The target is the small ribosomal subunit protein uS9c from Selaginella moellendorffii.

Target sequence: MQRLKKLADSRVRVVDDQGRSYARGGRKTSQASVWLSEGSGNIMVNKMSHDLYFRQLDHRVHILEPFCVTNTLGKFDVKALVRGGGLSGQAGAVRHGISRAIQLFDPSLRLPLRRGGYLTRDPRIVERKKPGRAKARKGFQWVKR

Starting binder: QKILKRKLIAFIRQVLKTGGSGIISKIFLIVLSYYRDTDGDKSFSDDQIDELAKTATRDQKMYFLKKALKNFEDDDDDD

Folding the sequences together gives this model.
């Protein structure tokens, strides 16, 4: 009896002839194409270092987050081509593409990425800061004390 | 922001353990920008921060990151 090995259930390493994994990422109208390989932590976005392309602190942090949760900071080289949308959307698209490329390069890293929400196109849509939950007031829980 | 600081703590811990010069420079830039934006001299431009990152030695960057980590961890106890 053969088990159907659907693409979603087969988590094997997927890299090209040069040892690079490839994935696309998206956020709003932005789309990113991401190539990831073993390396020294070089991250290029549209032929520029990500530090030069994304000047806003939050965007720089977003790009590095997938590597942090997988304990791979400085261990991969990335080339990303991104277009469409604004810089915030582009940073999200690149992060999404990097996360998908990491799991294709090394499937054992999927769990931290999934738990962090990095593998979904817009992970904050469902849990976001919408006012509809628990009133946006700090202090969290009501205090009985 | 506390969430951002927690992320920086995680970044610093990782690069201090096994970071090469390239990733150390990237984290140095981020942490330095964080200090400028929150507690530092806001007169520094992005280009001035970039120039500092170019001229600082690896040892100087590592020293700064170790100091920043200790400061962030001490502040984290407050919340």
């Amino acid at each position: 009896m053969q088990r159907l090995k659907k693409l979603a259930d087969s988590r094997v390493r997927v890299v090209d002839d040069q040892g690079r994994s490839y994935a696309r990422g998206g956020r709003k109208t932005s789309q990113a194409s991401v190539w990831l390989s073993e390396g020294s932590g070089n991250i290029m976005v549209n032929k520029m270092s990500h530090d030069l392309y994304f000047r806003q602190l939050d965007h720089r942090v977003h790009i590095l987050e997938p590597f942090c949760v997988t304990n791979t900071l400085g261990k991969f080289d990335v080339k990303a081509l991104v277009r469409g949308g604004g810089l915030s959307g582009q940073a999200g698209a690149v992060r999404h593409g990097i996360s998908r490329a990491i799991q294709l390069f090394d499937p054992s890293l999927r769990l931290p990425l999934r738990r962090g929400g990095y593998l979904t196109r817009d992970p904050r849509i469902v849990e976001r800061k919408k006012p509809g939950r628990a009133k946006a007031r700090k202090g969290f829980q009501w205090v009985k004390r | 922001q506390k969430i951002l600081k927690r992320k920086l703590i995680a970044f610093i811990r990782q690069v201090l353990k096994t970071g090469g010069s390239g990733i150390i420079s990237k984290i140095f830039l981020i942490v330095l920008s964080y200090y400028r934006d929150t507690d530092g001299d806001k007169s520094f431009s992005d280009d001035q921060i970039d120039e500092l990152a170019k001229t600082a030695t690896r040892d100087q960057k590592m020293y700064f990151l170790k100091k920043a980590l200790k400061n962030f961890e001490d502040d984290d106890d407050d919340d």

All structures and binding outcomes described here are computational predictions, not measurements.

The first candidate, K26L in the binder's second helix, ranked far worse than the start and was dropped. Lysine had hydrogen-bonded to the target's S49 and H50 and formed a salt bridge with its D51. Leucine lay against target H50 and L64 but could make no polar bonds, which suggests that this site needs a polar tip.

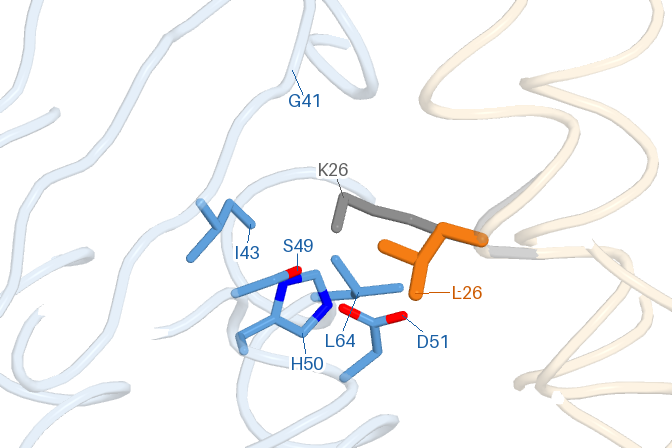
K26L near target S49, H50, D51 and L64, with the old side chain in gray, the new one in orange and target residues in blue. Dashes in these pictures mark polar contacts in a single prediction; the description keeps to bonds found in a majority of the models.

G22I, in the same helix, was favored by the calculation and became the best design so far. Glycine had made no steady contact, whereas isoleucine rested on the target's S40, G41 and N42 loop, and binder I30 also reached target V61. Adding a side chain probably helped by covering unused surface, and perhaps by steadying the helix.

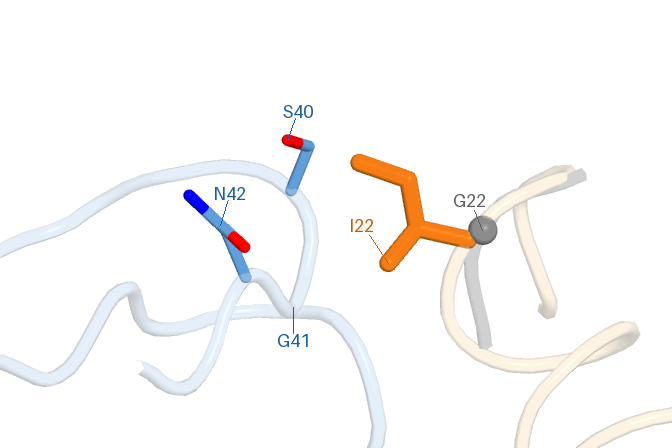
G22I beside target S40, G41 and N42.

The combination of K7E, F11M and T18D ranked far worse and was discarded. The binder took a different pose. In its first helix, K7 had paired with target E65, and F11 had covered target V61, L64, E65 and C68. Now E7 sat by the target's H50 and like-charged D51, M11 lay on its L57, R60 and L64, and D18 made no steady contact. Reversing a charge while removing an aromatic ring may have unseated the helix.

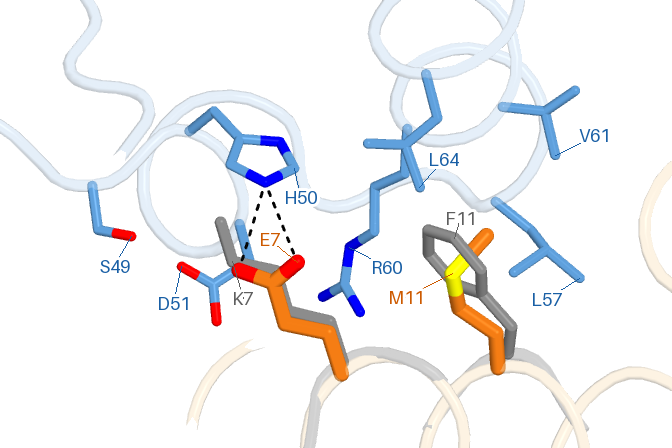
F11M and K7E near target H50, D51, L57, R60 and L64, with the old binder laid onto the new pose.

Next came T18W, K26W and D50R, which the calculation strongly disfavored. Binder W18 gained a contact with target K75, but W26 lost the bonds to target H50 and D51. In the binder's third helix, D50R replaced a salt bridge to target R55 with a positive charge near both R55 and R60. Either loss could explain the result, and none of the mutations was kept.

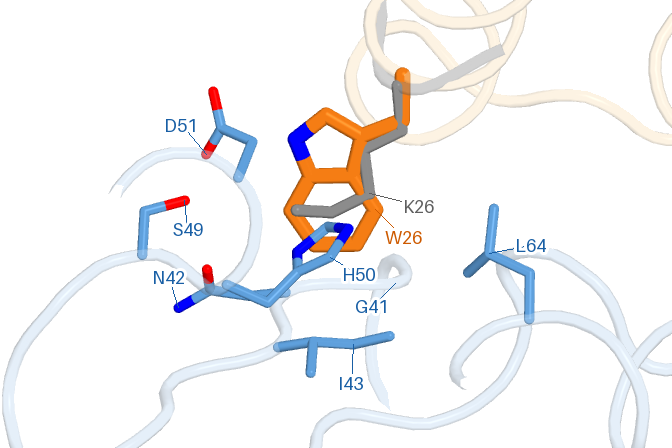
K26W among target I43, S49, H50 and D51.

I23L, in the second helix, ranked far worse and was rejected too. Both isomers touched target L73 and G74, but binder Q14 lost its hydrogen bonds to the backbone of target T72 and L73, while binder S33 and D46 gained contacts elsewhere. Isoleucine's branching may fit this loop better, although the contacts hardly explain so large an effect.

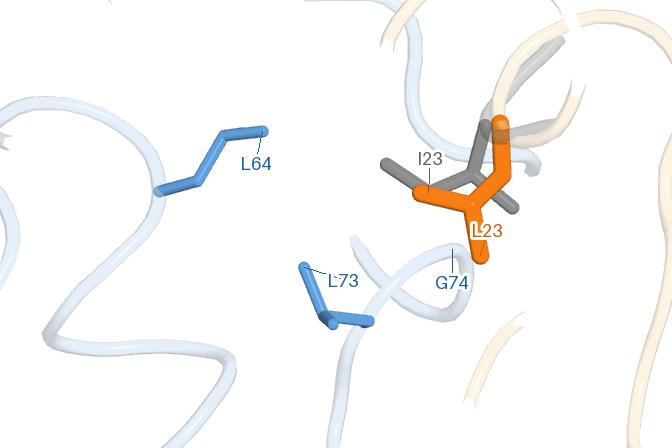
I23L beside target L64, L73 and G74.

A candidate carrying K7Y, F11L and Q14E fell far down the ranking and was set aside. It had no reliable pose, so its new contacts are unknown. The original residues had supplied the salt bridge to target E65, the ring over its V61, L64 and C68, and hydrogen bonds to its N71 and nearby backbone. Glutamate, unlike glutamine, cannot normally donate a side-chain hydrogen bond, but the blame could not be assigned to one mutation.

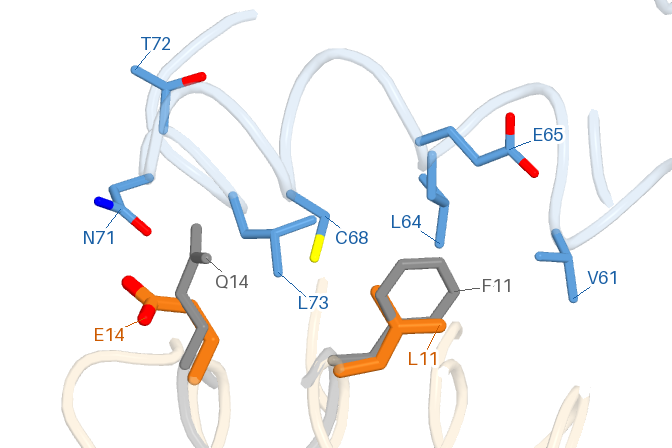
Q14E and F11L with target V61, L64, C68, N71, T72 and L73.

K5R, K26Q and I30A together ranked better, and all were carried forward. Binder position 5 made no steady contact before or after. Q26 gave up the salt bridge to target D51 but stayed against H50 and hydrogen-bonded to the backbone of target G41, so a neutral polar residue could serve here. A30 kept target R60 while releasing L57 and V61. Meanwhile, binder S33 reached target L57 and hydrogen-bonded to R60, and binder L4 reached target D58. The smaller alanine may have let the helix settle, though no mutation was tested alone.

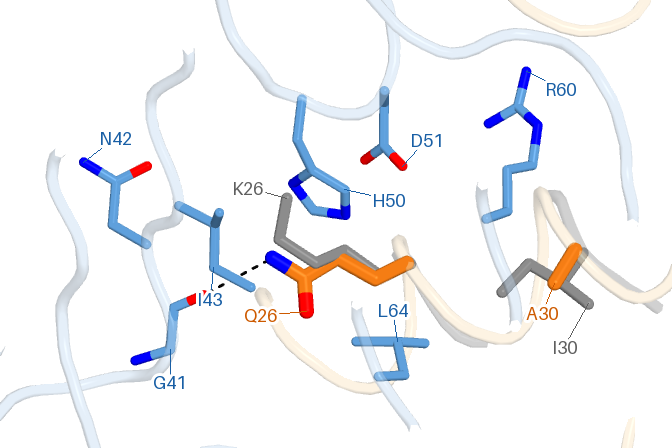
K26Q and I30A near target G41, H50, D51 and R60.

The calculation strongly disfavored L4Y with Q14E and R36Y, and the set was dropped. No dependable pose emerged. Binder L4 had fitted against target L57, D58 and V61, R36 had bonded to the backbone of target R55, and Q14 had bonded to target N71 and the surrounding backbone. Q14E's presence in another poorly ranked candidate made it a suspect, but the bulky tyrosines could also have been responsible.

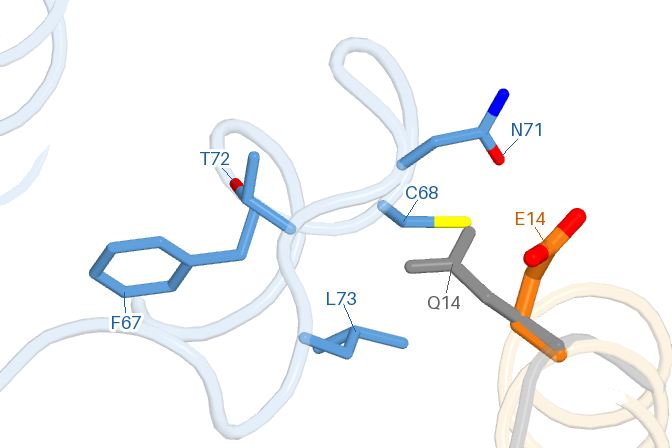
Q14E near target C68, N71, T72 and L73, with the variant laid onto the earlier design's pose.

With L4P, F11M and L29K, the design ranked far worse, and these mutations were not adopted. Again the binder could not be placed with confidence. L4 and F11 had covered a largely hydrophobic target surface including L57, V61, L64 and L73, while L29 had touched target D51. Proline can disrupt a helix and methionine lacks phenylalanine's broad face, so damage to the first helix's fit was a plausible cause.

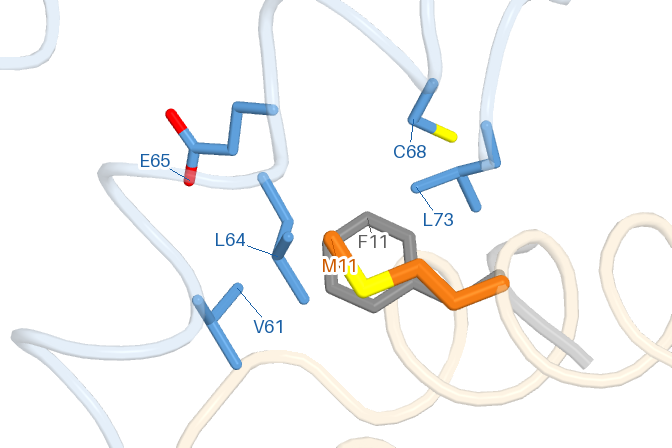
F11M with target V61, L64, E65, C68 and L73.

L8R, I27A and D37K were also heavily disfavored and left behind. The calculation found no trustworthy pose, although the original residues had only grazed the target: binder L8 at L57 and V61, I27 at L64 and L73, and D37 at L57. Such slight contacts do not explain the outcome. L8 and I27 may have supported the packing between the binder's own helices.

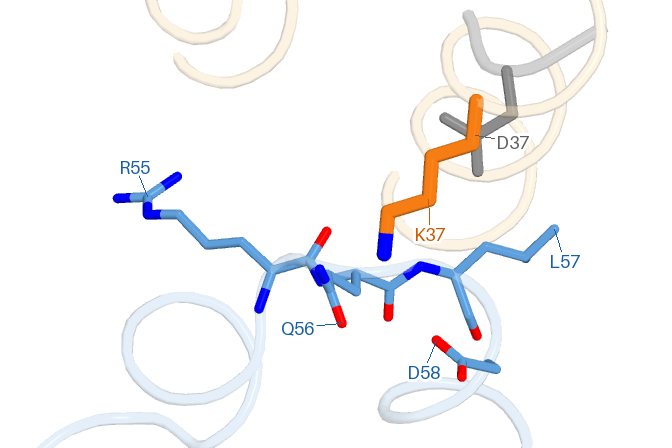
D37K near target R55, Q56, L57 and D58, with the variant laid onto the earlier design's pose.

Pairing T18N with L29K improved the ranking and gave a new best design so far. N18, in a binder loop, only brushed target K75. At position 29, a leucine lying against the target's acidic D51 gave way to a lysine that formed a salt bridge with it. Binder D47 also paired with target R55, while A30, S33 and R36 each lost contact with a target partner. The better charge match at target D51 was the likelier benefit, though it was not isolated. L29K's earlier poor showing therefore probably reflected the mutations that accompanied it.

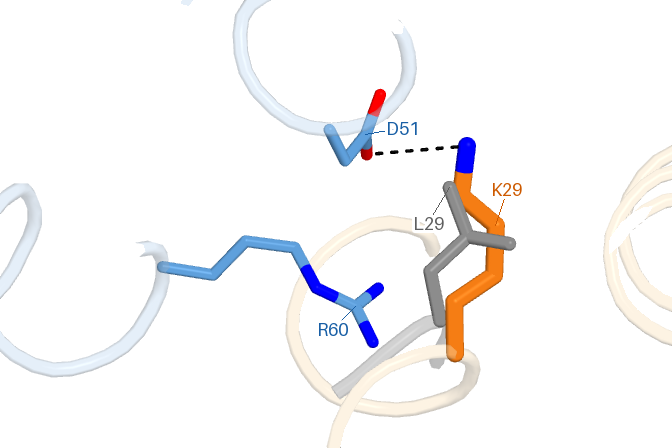
L29K beside target D51 and R60.

I12T with G20S ranked worse and was not retained. Binder position 12, in the first helix, had no steady target contact as either residue. S20, in the following loop, newly touched target S40 and hydrogen-bonded to its backbone. That bond brought no net gain, perhaps because threonine weakened the binder's own helix or core.

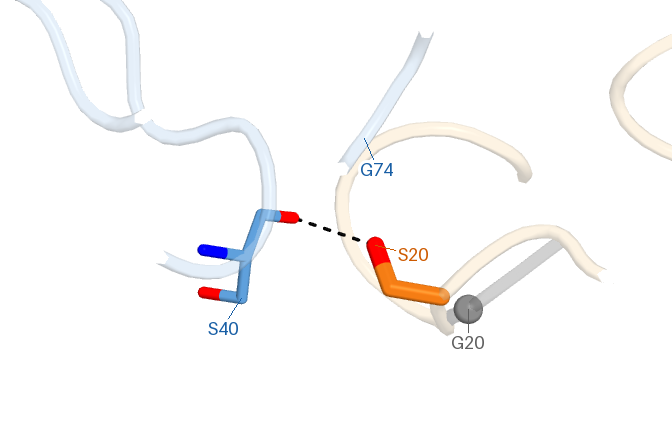
G20S near target S40 and G74.

Q26E was disfavored, so glutamine stayed. Glutamate still lay against target H50 but lost the hydrogen bond to the backbone of target G41, and binder D50 came close to the like-charged target D51. Along with the leucine, tryptophan and lysine results, this suggested that position 26 suits a flexible hydrogen-bond donor.

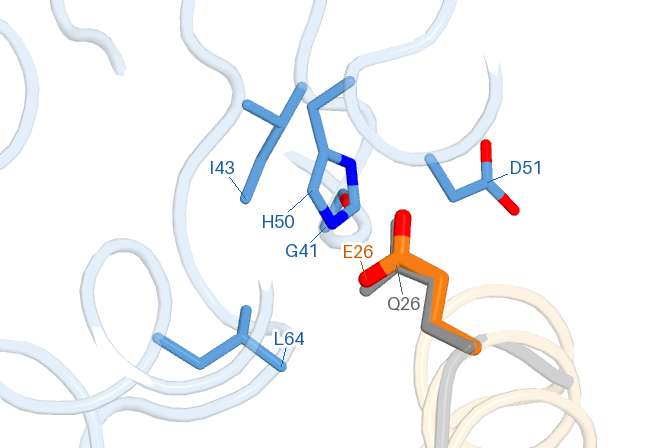
Q26E among target G41, I43, H50 and D51.

The candidate with L8K and K29V ranked far worse and was abandoned. Its pose was too uncertain to interpret. Valine could not preserve K29's salt bridge to target D51, and L8 had only skimmed target V61. Since earlier designs had docked with leucine at 29, a charge at position 8, as with L8R, may have been the greater problem.

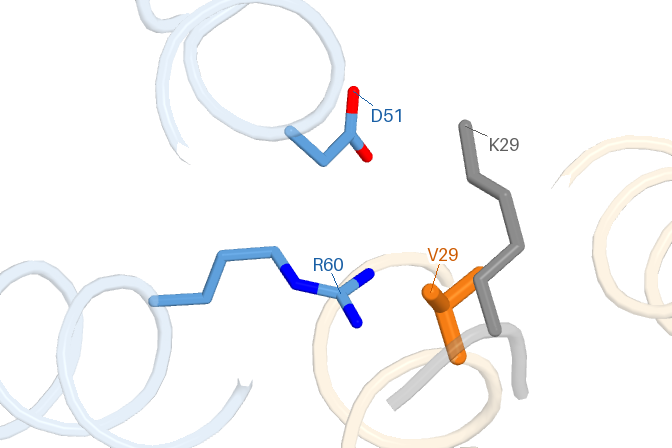
K29V near target D51 and R60, with the variant laid onto the earlier design's pose.

D46N, in the third helix, left the ranking about the same, and aspartate was kept. Asparagine remained against target R55 but lost the salt bridge. Binder D47 and D50 also paired with that arginine, which probably made this charge dispensable.

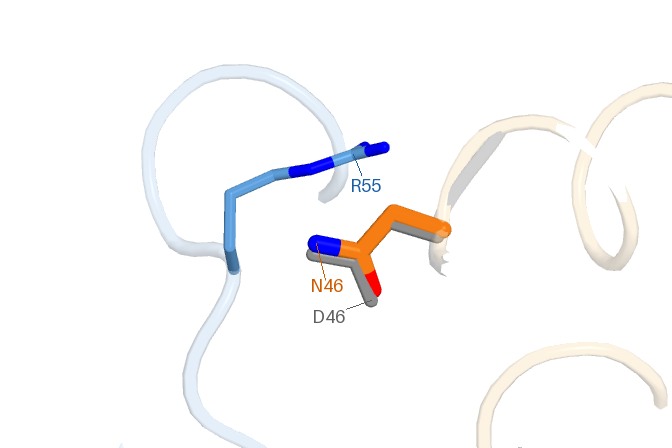
D46N beside target R55.

Tested alone, G20S ranked about level with the best design so far and was not taken up. Serine again hydrogen-bonded to the backbone of target S40, but an exposed bond may do little more than replace one to water. This result pointed to I12T as the likely cost in the earlier pair.

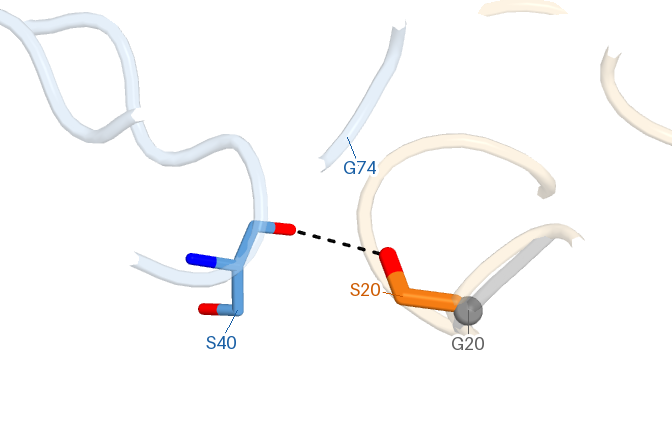
G20S with target S40 and G74.

I22N with D46N was neither clearly favored nor disfavored, so the design stayed unchanged. Binder N46 again touched target R55 without a salt bridge. N22 traded isoleucine's packing on target S40, G41 and N42 for a hydrogen bond to the S40 backbone. Because D46N alone had changed little, this target loop appeared to accept either kind of contact.

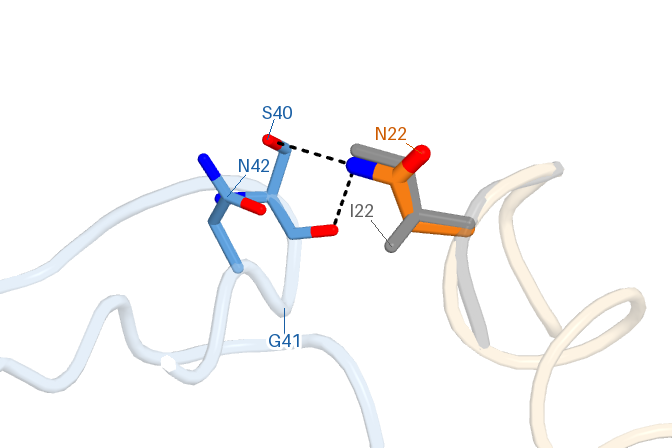
I22N beside target S40, G41 and N42.

F11M, I23L and A30L together ranked worse and were not kept. Binder M11 lost target V61, L23 still touched target L73 and G74, and L30 filled out against target L57, R60 and V61. The pose shifted, separating binder L4 from target D58, K7 from V61, and Q14 from the T72 backbone. Extra packing at position 30 apparently did not offset the looser first helix, though the individual effects remained unresolved.

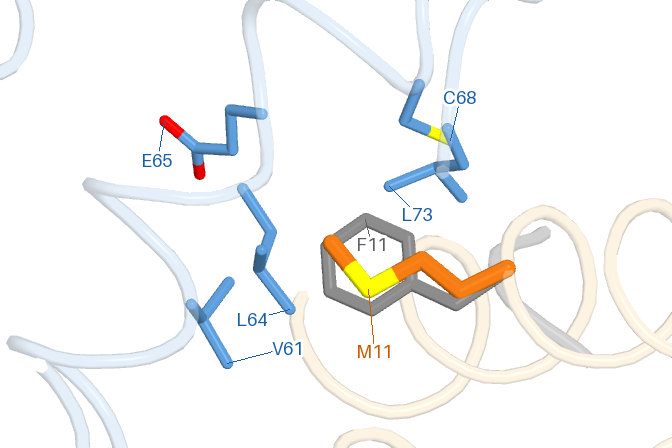
F11M beside target V61, L64, E65, C68 and L73.

The best design overall carried K5R, T18N, G22I, K26Q, L29K and I30A. It ranked far better than the start and had a confidently predicted interface.

Final binder: QKILRRKLIAFIRQVLKNGGSIIISQIFKAVLSYYRDTDGDKSFSDDQIDELAKTATRDQKMYFLKKALKNFEDDDDDD

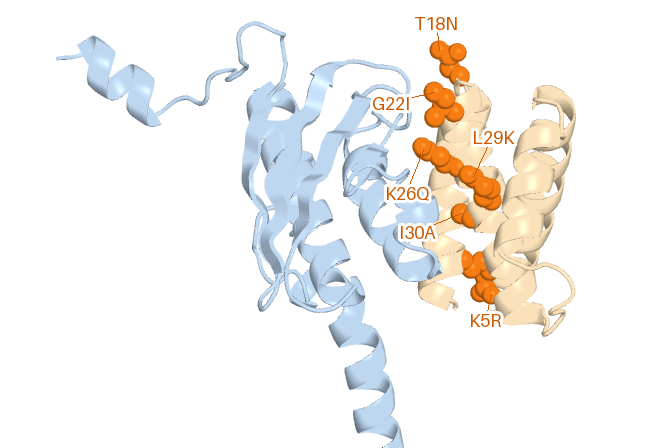
The final complex, with the target in pale blue, the binder in pale orange and side chains that differ from the start as orange spheres.

The predictions favor a first helix that lays L4, F11 and V15 across the target's hydrophobic L57, V61, L64, C68 and L73, with K7 opposite target E65 and Q14 bonding to target N71 and nearby backbone. Substitutions at binder 4, 7, 11 and 14 all ranked poorly, though always in combination.

On the second helix, they favor isoleucine or asparagine over glycine at 22, isoleucine at 23 against target L73 and G74, and a flexible hydrogen-bond donor at 26 beside target H50. Lysine at 29 complements target D51, and alanine suffices at 30, with S33 bonding to target R60 and Y34 resting on target L57. The third helix should offer acidic residues to target R55, although D46 can be neutral.

The predictions argue against hydrophobic or acidic residues at binder 26 and leucine at 23. More tentatively, they warn against positive charge at 50 and against replacing the hydrophobic residues at 8, 12 and 27, which scarcely meet the target but may hold the binder in shape.